# Designing an antibody Fv against a PemK/MazF family toxin

The target is a type II toxin-antitoxin system PemK/MazF family toxin from the Terrabacteria group: MLKGAVNEVWYANYPYEEDKTRTSERPSVIVFEVDDEEVIAIKLTRHEVRAYDKFDVELIEWQSAGLPSKSTARVSKFEYLKRSQLLNKKGNLHPTDEERIAESLMRYMESRD

The starting Fv is: VH: QVQLVQSGAEVKKPGSSVKVSCKASGGTLGNDAIHWVRQAPGQGLEWMGIIFLEEGRAYYNQRFKGRVTITADESTSTAYMELSSLRSEDTAVYYCARIPNLFSRPGDTDVWGQGTLVTVSS VL: DIVMTQTPLSLSVTPGQPASISCRSSQSLENSLFGKVLHWYLQKPGQSPQLLIYEASKRASGVPDRFSGSGSGTDFTLKISRVEAEDVGVYYCMQSRRLPATFGQGTKLEIK

Backbone model:
Amino acid sequence: MLKGAVNEVWYANYPYEEDKTRTSERPSVIVFEVDDEEVIAIKLTRHEVRAYDKFDVELIEWQSAGLPSKSTARVSKFEYLKRSQLLNKKGNLHPTDEERIAESLMRYMESRD
Amino acid sequence: QVQLVQSGAEVKKPGSSVKVSCKASGGTLGNDAIHWVRQAPGQGLEWMGIIFLEEGRAYYNQRFKGRVTITADESTSTAYMELSSLRSEDTAVYYCARIPNLFSRPGDTDVWGQGTLVTVSS
Amino acid sequence: DIVMTQTPLSLSVTPGQPASISCRSSQSLENSLFGKVLHWYLQKPGQSPQLLIYEASKRASGVPDRFSGSGSGTDFTLKISRVEAEDVGVYYCMQSRRLPATFGQGTKLEIK
Repeated sequence: MLKGAVNEVWYANYPYEEDKTRTSERPSVIVFEVDDEEVIAIKLTRHEVRAYDKFDVELIEWQSAGLPSKSTARVSKFEYLKRSQLLNKKGNLHPTDEERIAESLMRYMESRD
Repeated sequence: QVQLVQSGAEVKKPGSSVKVSCKASGGTLGNDAIHWVRQAPGQGLEWMGIIFLEEGRAYYNQRFKGRVTITADESTSTAYMELSSLRSEDTAVYYCARIPNLFSRPGDTDVWGQGTLVTVSS
Repeated sequence: DIVMTQTPLSLSVTPGQPASISCRSSQSLENSLFGKVLHWYLQKPGQSPQLLIYEASKRASGVPDRFSGSGSGTDFTLKISRVEAEDVGVYYCMQSRRLPATFGQGTKLEIK
């Protein structure tokens, strides 16, 4: 099985924009499997939803997903990741949060038209 | 209603390259994706690759690794597929299409070009 | 790559009779976010492929209700309740779960 199936929550390495040799570890949820090498993930943050970003989703069942604290999915900031950037699987999204993120992601994709 | 209009048939020698164009008519290419699919005479459909237009990212079937390049020019509403190092088994009809992909809900998105016959012969 | 296997590879059907085409995938085509990412196409003689059924069971715009799709997991079926002359062509299943997108081998439908 390839690392990073849809619905899974992982800590992943994200390179810094100004220095690609340095990385930071961020919790992320996998929302698409692109191919055998890449996935699309949404970063999870401890910060609250932002009023100006109507696509942010606060997780209701963050604890069952293996996260240590309340977390917000920054849906409009999804990123392509290589599966080799995935470090530790923390768990899976609860179905309730999966549905809410799917809804927000679909709205975001439609808004780009 | 958007239509995808492809460039005309081509006859090519082995070892050369071909570049097929796919132009949106009655609209734009959109923000979704353009796929390239080929069909050798009497054979089934073979997916070659995709370009995700908003991201500008292209992905290719590994069977063509290094020989296929897919691009798009938003200003002219045209996508392109270039196949290099042509061989006789590359003789096929080449289609561009908007078909279901990872990001899109299908339904009204299915649009295929008319096809471009590329014949590779010495 | 997700391998798609169609059976039968050809059908000869008397007009008015039903037809059934099977498609099996090497991996589940269920996506928890986006549903059943299995689609059916018809390529009529001399034409480009056209979408018949999307997401396993949904008819594309303009497709007659004699066409229906069903299935889940790795097993999917396209049915034509009463075959008509205009239904001749090659039927393909296609998955959009993961790149490369892959098609079944095709099922050629002919009228007896």

The site centers on a target strand carrying V31, F32, E33 and V34. The heavy chain also reaches target E38, I40, Y80, M109 and R112, while the light chain meets the helix bearing E98, A102 and L105. Numbering is sequential along each chain.

All structures and outcomes here are computer predictions rather than measurements. Each trial mutates the working design, the best so far, and is compared with it.

## Trial 1

Heavy-chain L102, in CDR-H3, rests against target F32 and V34. What does the polar mutation L102N do?

Result: The design ranks better, and L102N is carried forward. The asparagine keeps target F32 but loses V34. Light-chain F34 and R98 gain packing, while light-chain S32 loses its hydrogen bond to target E98. These mixed changes do not clearly explain the gain.

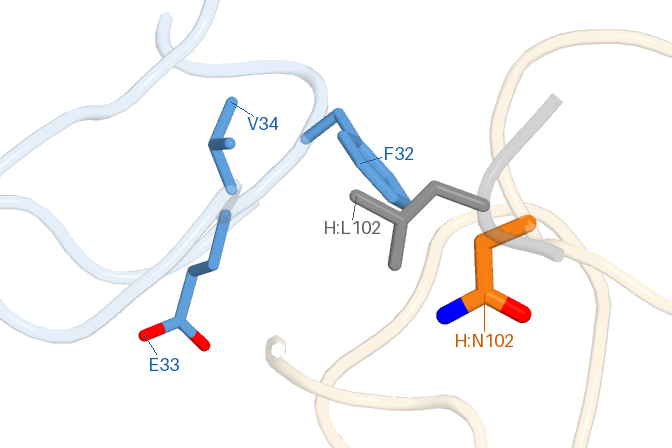
Heavy-chain L102N beside target F32, E33 and V34, with the old side chain gray, the new one orange and target residues blue. Each close-up shows one of several predicted models, with close polar atoms joined by dashes; a bond that most other predictions lack is treated as absent in the text.

## Trial 2

Heavy-chain F103 contacts target F32, I40, F78 and M109; light-chain F34 contacts target A102, L105 and M106. How does heavy-chain F103R/light-chain F34M fare?

Result: Predicted binding is weaker. The arginine loses the ring's contacts and sits near target R112, another positive charge. The methionine touches only target F32. Lost hydrophobic packing and charge repulsion probably both contribute.

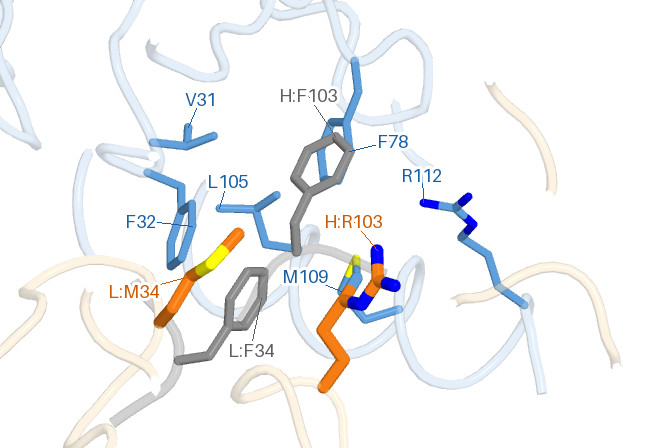
Heavy-chain F103R/light-chain F34M near target F32, L105 and R112, with the old binder laid onto the new pose.

## Trial 3

Light-chain R97 and R98, in CDR-L3, both form salt bridges with target E33. The latter also pairs with target D36, touches L2 and D35, and lies near the positive R83. What follows from R97S/R98F?

Result: The design ranks far worse. No reliable pose emerges, so the new contacts are unknown. Removing both positive charges beside an acidic stretch is a plausible cause.

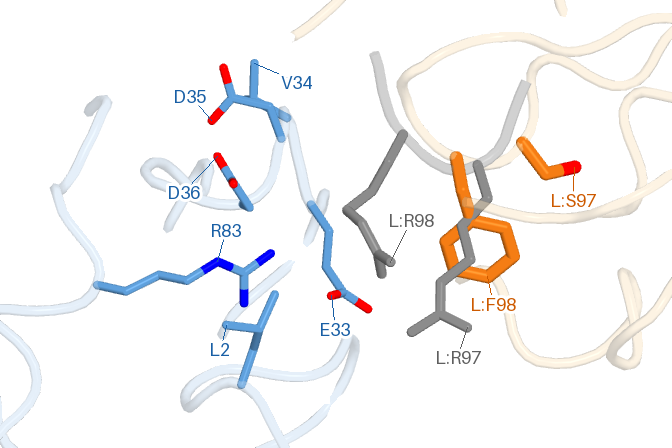
Light-chain R97S/R98F with target E33, D35, D36 and R83.

## Trial 4

Heavy-chain N31, in CDR-H1, lies against target R112 and hydrogen-bonds to its backbone. Heavy-chain S104 grazes target M109. How does N31E/S104I compare?

Result: Predicted binding is far weaker. The glutamate still contacts target R112, with a backbone hydrogen bond but no salt bridge, and the isoleucine only brushes M109. Light-chain F34 loses target A102 and M106. Such modest changes leave the size of the drop unexplained.

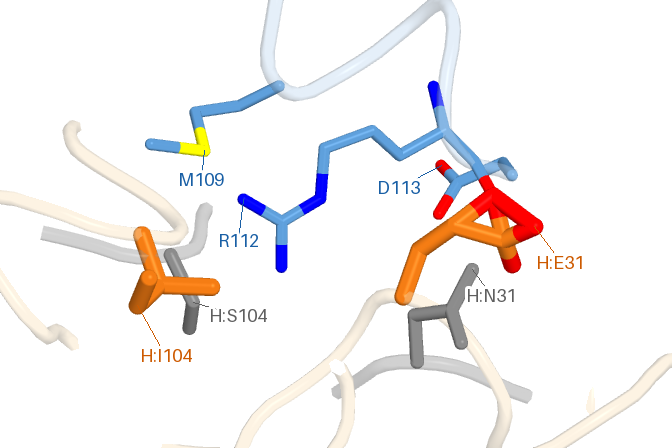
Heavy-chain N31E/S104I with target M109, R112 and D113.

## Trial 5

Light-chain R97 pairs with target E33. What happens with R97N alone?

Result: This variant ranks worse. The asparagine hardly reaches target F32 and E33, and light-chain F34 and R98 shed some packing. The likely cost is the salt bridge, which a short, neutral amide cannot replace.

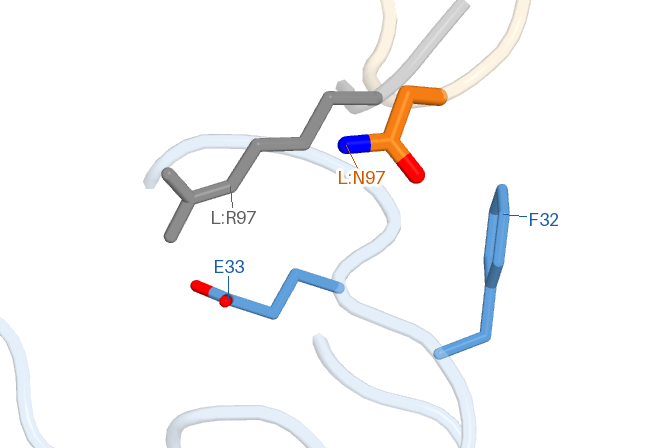
Light-chain R97N with target F32 and E33.

## Trial 6

Heavy-chain N102 touches target F32, and light-chain L33, in CDR-L1, touches target V6, V31 and E98. What does heavy-chain N102F/light-chain L33F do?

Result: Predicted binding is stronger, and both mutations join the working design. Heavy-chain F102 stays on target F32. Light-chain F33 keeps the leucine's partners and adds target N7, L93, I101, A102 and L105. Light-chain N31 and S32 gain hydrogen bonds to the target's V31 backbone and E98, respectively. The light-chain ring appears to fill a mostly hydrophobic pocket between strand and helix, though this trial cannot separate the two mutations.

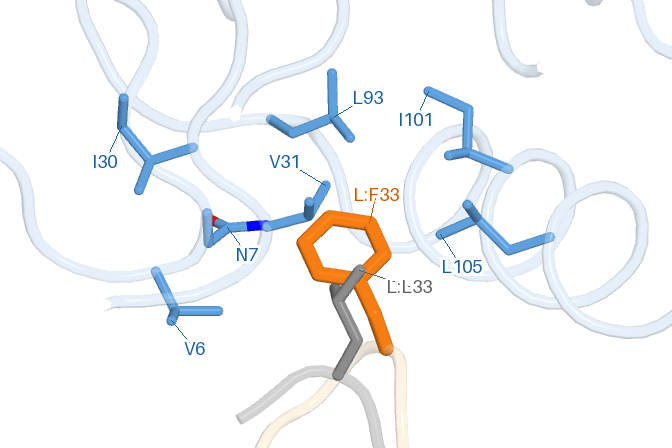
Light-chain L33F with target V6, V31, L93, I101 and L105.

## Trial 7

Heavy-chain R57, in CDR-H2, forms a salt bridge with target E38 and leans on Y80. Light-chain S32 touches and hydrogen-bonds to target E98. How does heavy-chain R57K/light-chain S32T rank?

Result: It ranks worse. The lysine keeps the salt bridge but leaves target Y80, and the threonine touches E98 without the hydrogen bond. Either loss could matter, even with such similar side chains.

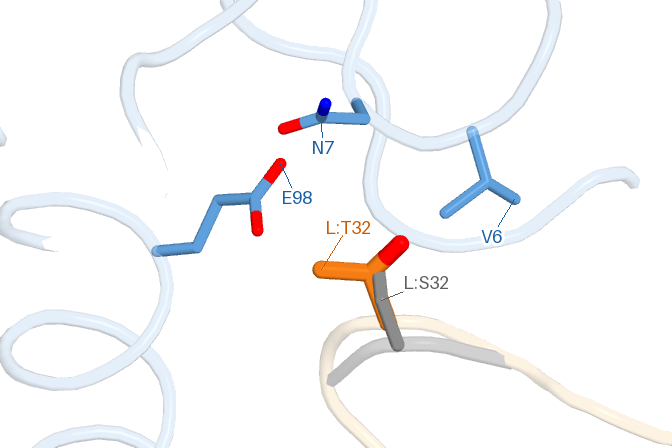
Light-chain S32T with target V6, N7 and E98.

## Trial 8

Light-chain F33 sits between the target's strand and helix, while light-chain R98 lies near target R83. What is the effect of F33L/R98L?

Result: Predicted binding weakens. Light-chain L33 reaches only target F32, A102 and L105, and light-chain N31 loses its hydrogen bond to target V31. Light-chain L98 touches target E33. A less well filled pocket may outweigh any relief from charge repulsion.

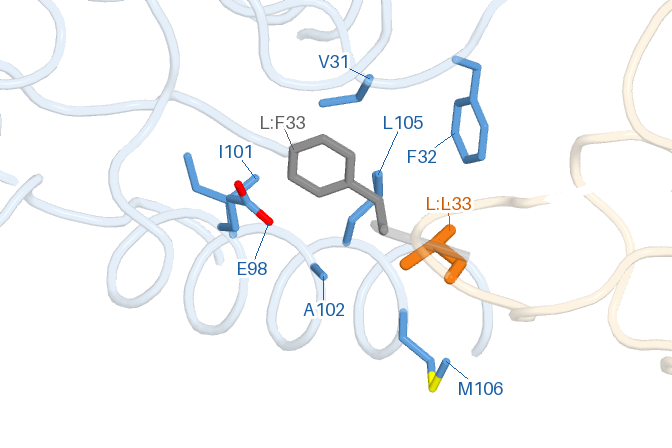
Light-chain F33L with target V31, F32, A102 and L105.

## Trial 9

Heavy-chain F102 lies against target F32, and light-chain F33 spans the pocket from target V6 to L105. What comes of heavy-chain F102V/light-chain F33P?

Result: The pair ranks far worse. The valine still meets target F32, but the proline retains only A102, and the hydrogen bond to target V31 disappears. Proline probably leaves the pocket largely empty and may also distort the loop.

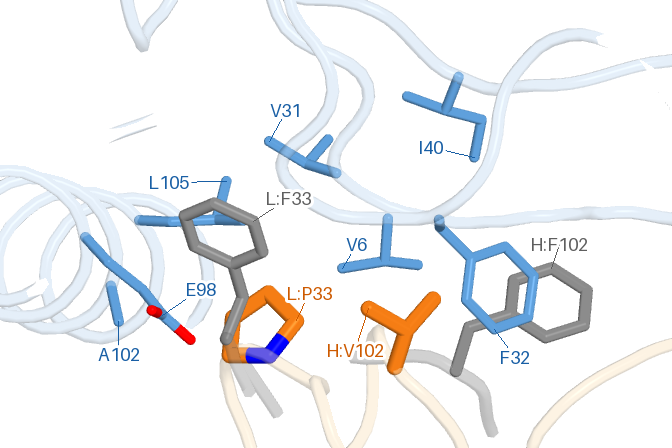
Heavy-chain F102V/light-chain F33P with target V6, V31, F32 and A102.

## Trial 10

Light-chain S32 hydrogen-bonds to target E98, and light-chain F34 contacts target V31, F32 and L105. How does S32H/F34I fare?

Result: Weaker binding is predicted. The histidine touches target E98 without a hydrogen bond, and the isoleucine keeps only F32. Heavy-chain F102 picks up target V31, I40 and L105, apparently too little to offset the light-chain losses.

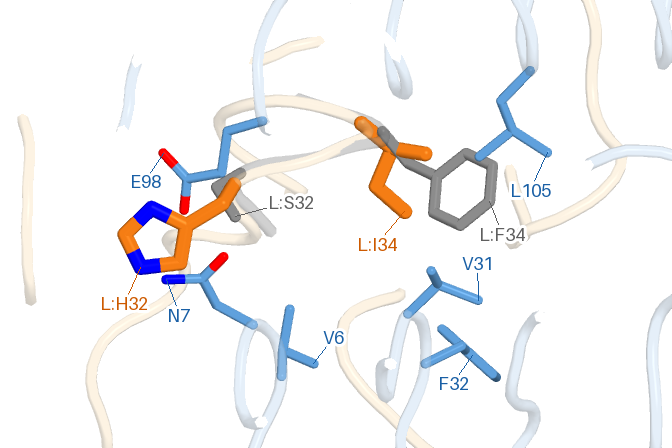
Light-chain S32H/F34I with target V31, F32, E98 and L105.

## Trial 11

Neither heavy-chain G107, in CDR-H3, nor light-chain V37, in CDR-L1, touches the target consistently. What does heavy-chain G107Y/light-chain V37L do?

Result: The design ranks better, and both mutations are kept. The tyrosine makes no lasting target contact, the leucine skims target F32, and light-chain R98 gains packing against target D35. Direct contacts explain little here; an effect on loop shape is possible.

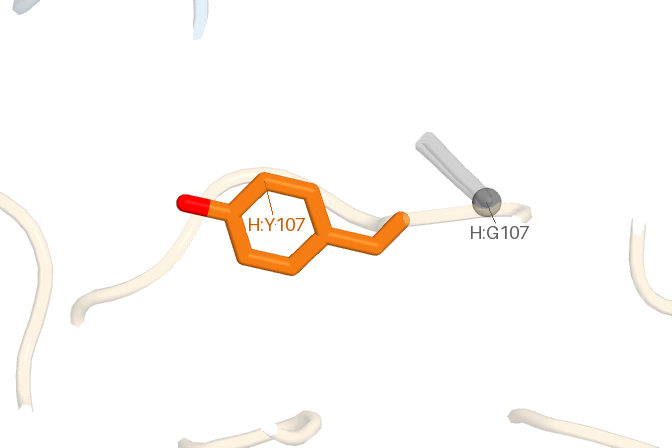
Heavy-chain G107Y, with no target residue close enough to draw.

## Trial 12

Heavy-chain R57 contacts target E38 and Y80. Light-chain R98 touches target D35, hydrogen-bonds to its backbone and pairs with D36, close to R83. How does heavy-chain R57K/light-chain R98I compare?

Result: Predicted binding is about the same, so the working design stands. The lysine keeps both of the arginine's interactions, and the isoleucine lies against target E33 and D35. Packing and reduced repulsion may balance the lost polar bonds.

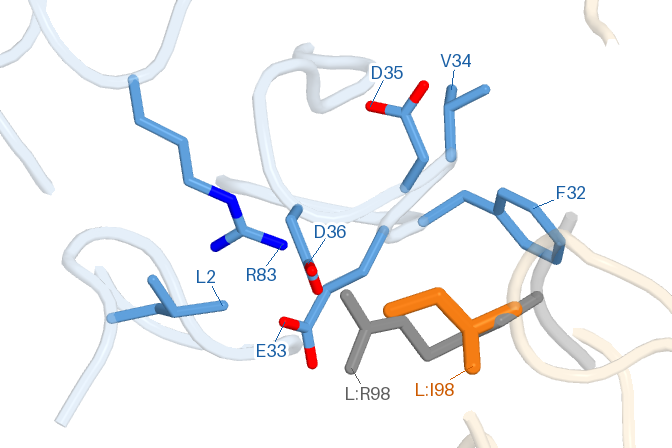
Light-chain R98I with target E33, D35, D36 and R83.

## Trial 13

Light-chain S96, in CDR-L3, makes only glancing contact with target F32. What happens with S96V?

Result: The ranking is essentially unchanged, and the mutation is not kept. The valine is just as marginal at target F32, which probably explains the tolerance, although light-chain R98 loses its hydrogen bond to target D35.

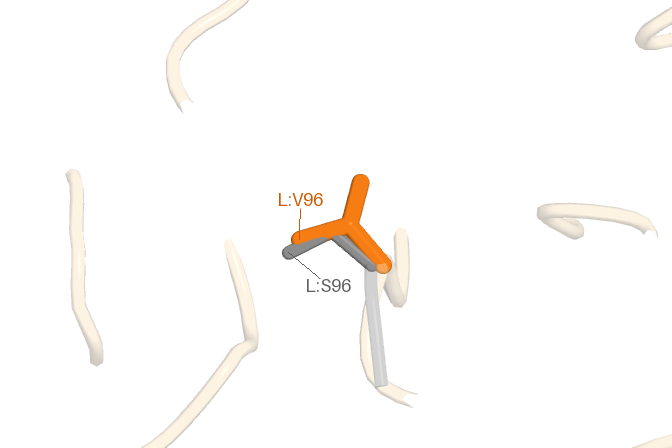
Light-chain S96V, with no target residue near enough to show.

## Trial 14

Light-chain S96 grazes target F32, while light-chain L99 rests on target V34 and shares a backbone-to-backbone hydrogen bond with it. What does S96G/L99I do?

Result: It ranks about level, and neither mutation is adopted. All these contacts persist, probably because isoleucine offers similar hydrophobic bulk and the hydrogen bond involves no side chain.

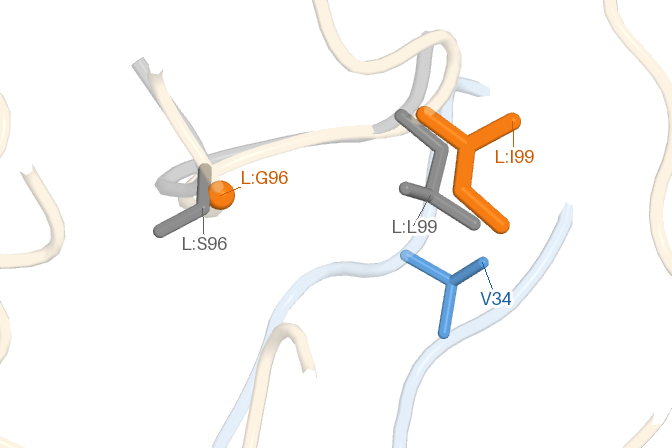
Light-chain S96G/L99I with target V34.

## The final design

The best design comes from trial 11 and ranks far better than the start, with a confidently predicted interface. It carries heavy-chain L102F/G107Y and light-chain L33F/V37L.

Its sequence is: VH: QVQLVQSGAEVKKPGSSVKVSCKASGGTLGNDAIHWVRQAPGQGLEWMGIIFLEEGRAYYNQRFKGRVTITADESTSTAYMELSSLRSEDTAVYYCARIPNFFSRPYDTDVWGQGTLVTVSS VL: DIVMTQTPLSLSVTPGQPASISCRSSQSLENSFFGKLLHWYLQKPGQSPQLLIYEASKRASGVPDRFSGSGSGTDFTLKISRVEAEDVGVYYCMQSRRLPATFGQGTKLEIK

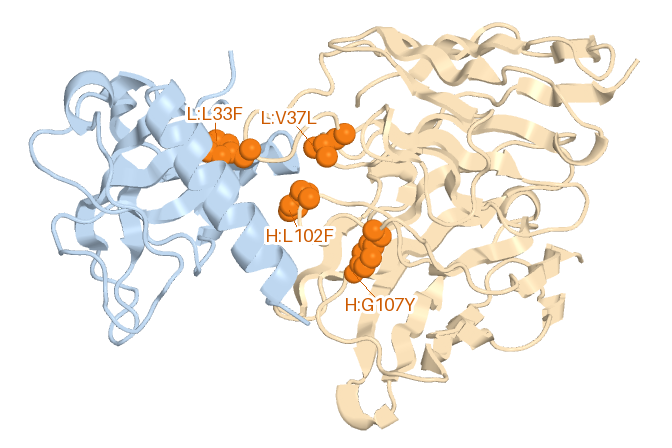
The final complex, with the target pale blue, the binder pale orange and side chains that differ from the start as orange spheres.

## What this target wants

The predictions favor aromatic packing around target V31, F32 and the neighboring helix. Phenylalanine suits light-chain position 33, where it fills the pocket, as well as light-chain 34 and heavy-chain 103, although this evidence comes from paired mutations. Heavy-chain 102 reaches target F32 with every side chain tried, so its preference is less clear.

Around that core, the favored design pairs light-chain R97 with target E33, holds a positive residue at heavy-chain 57 beside target E38, and uses light-chain S32 to hydrogen-bond to target E98. Light-chain positions 96, 98 and 99 tolerate some change, and positions with little direct contact can still matter.

The predictions disfavor removing the charge of light-chain R97. They also disfavor the combinations that shrink light-chain F33, especially to proline, put arginine at heavy-chain 103 near target R112, or introduce heavy-chain N31E/S104I.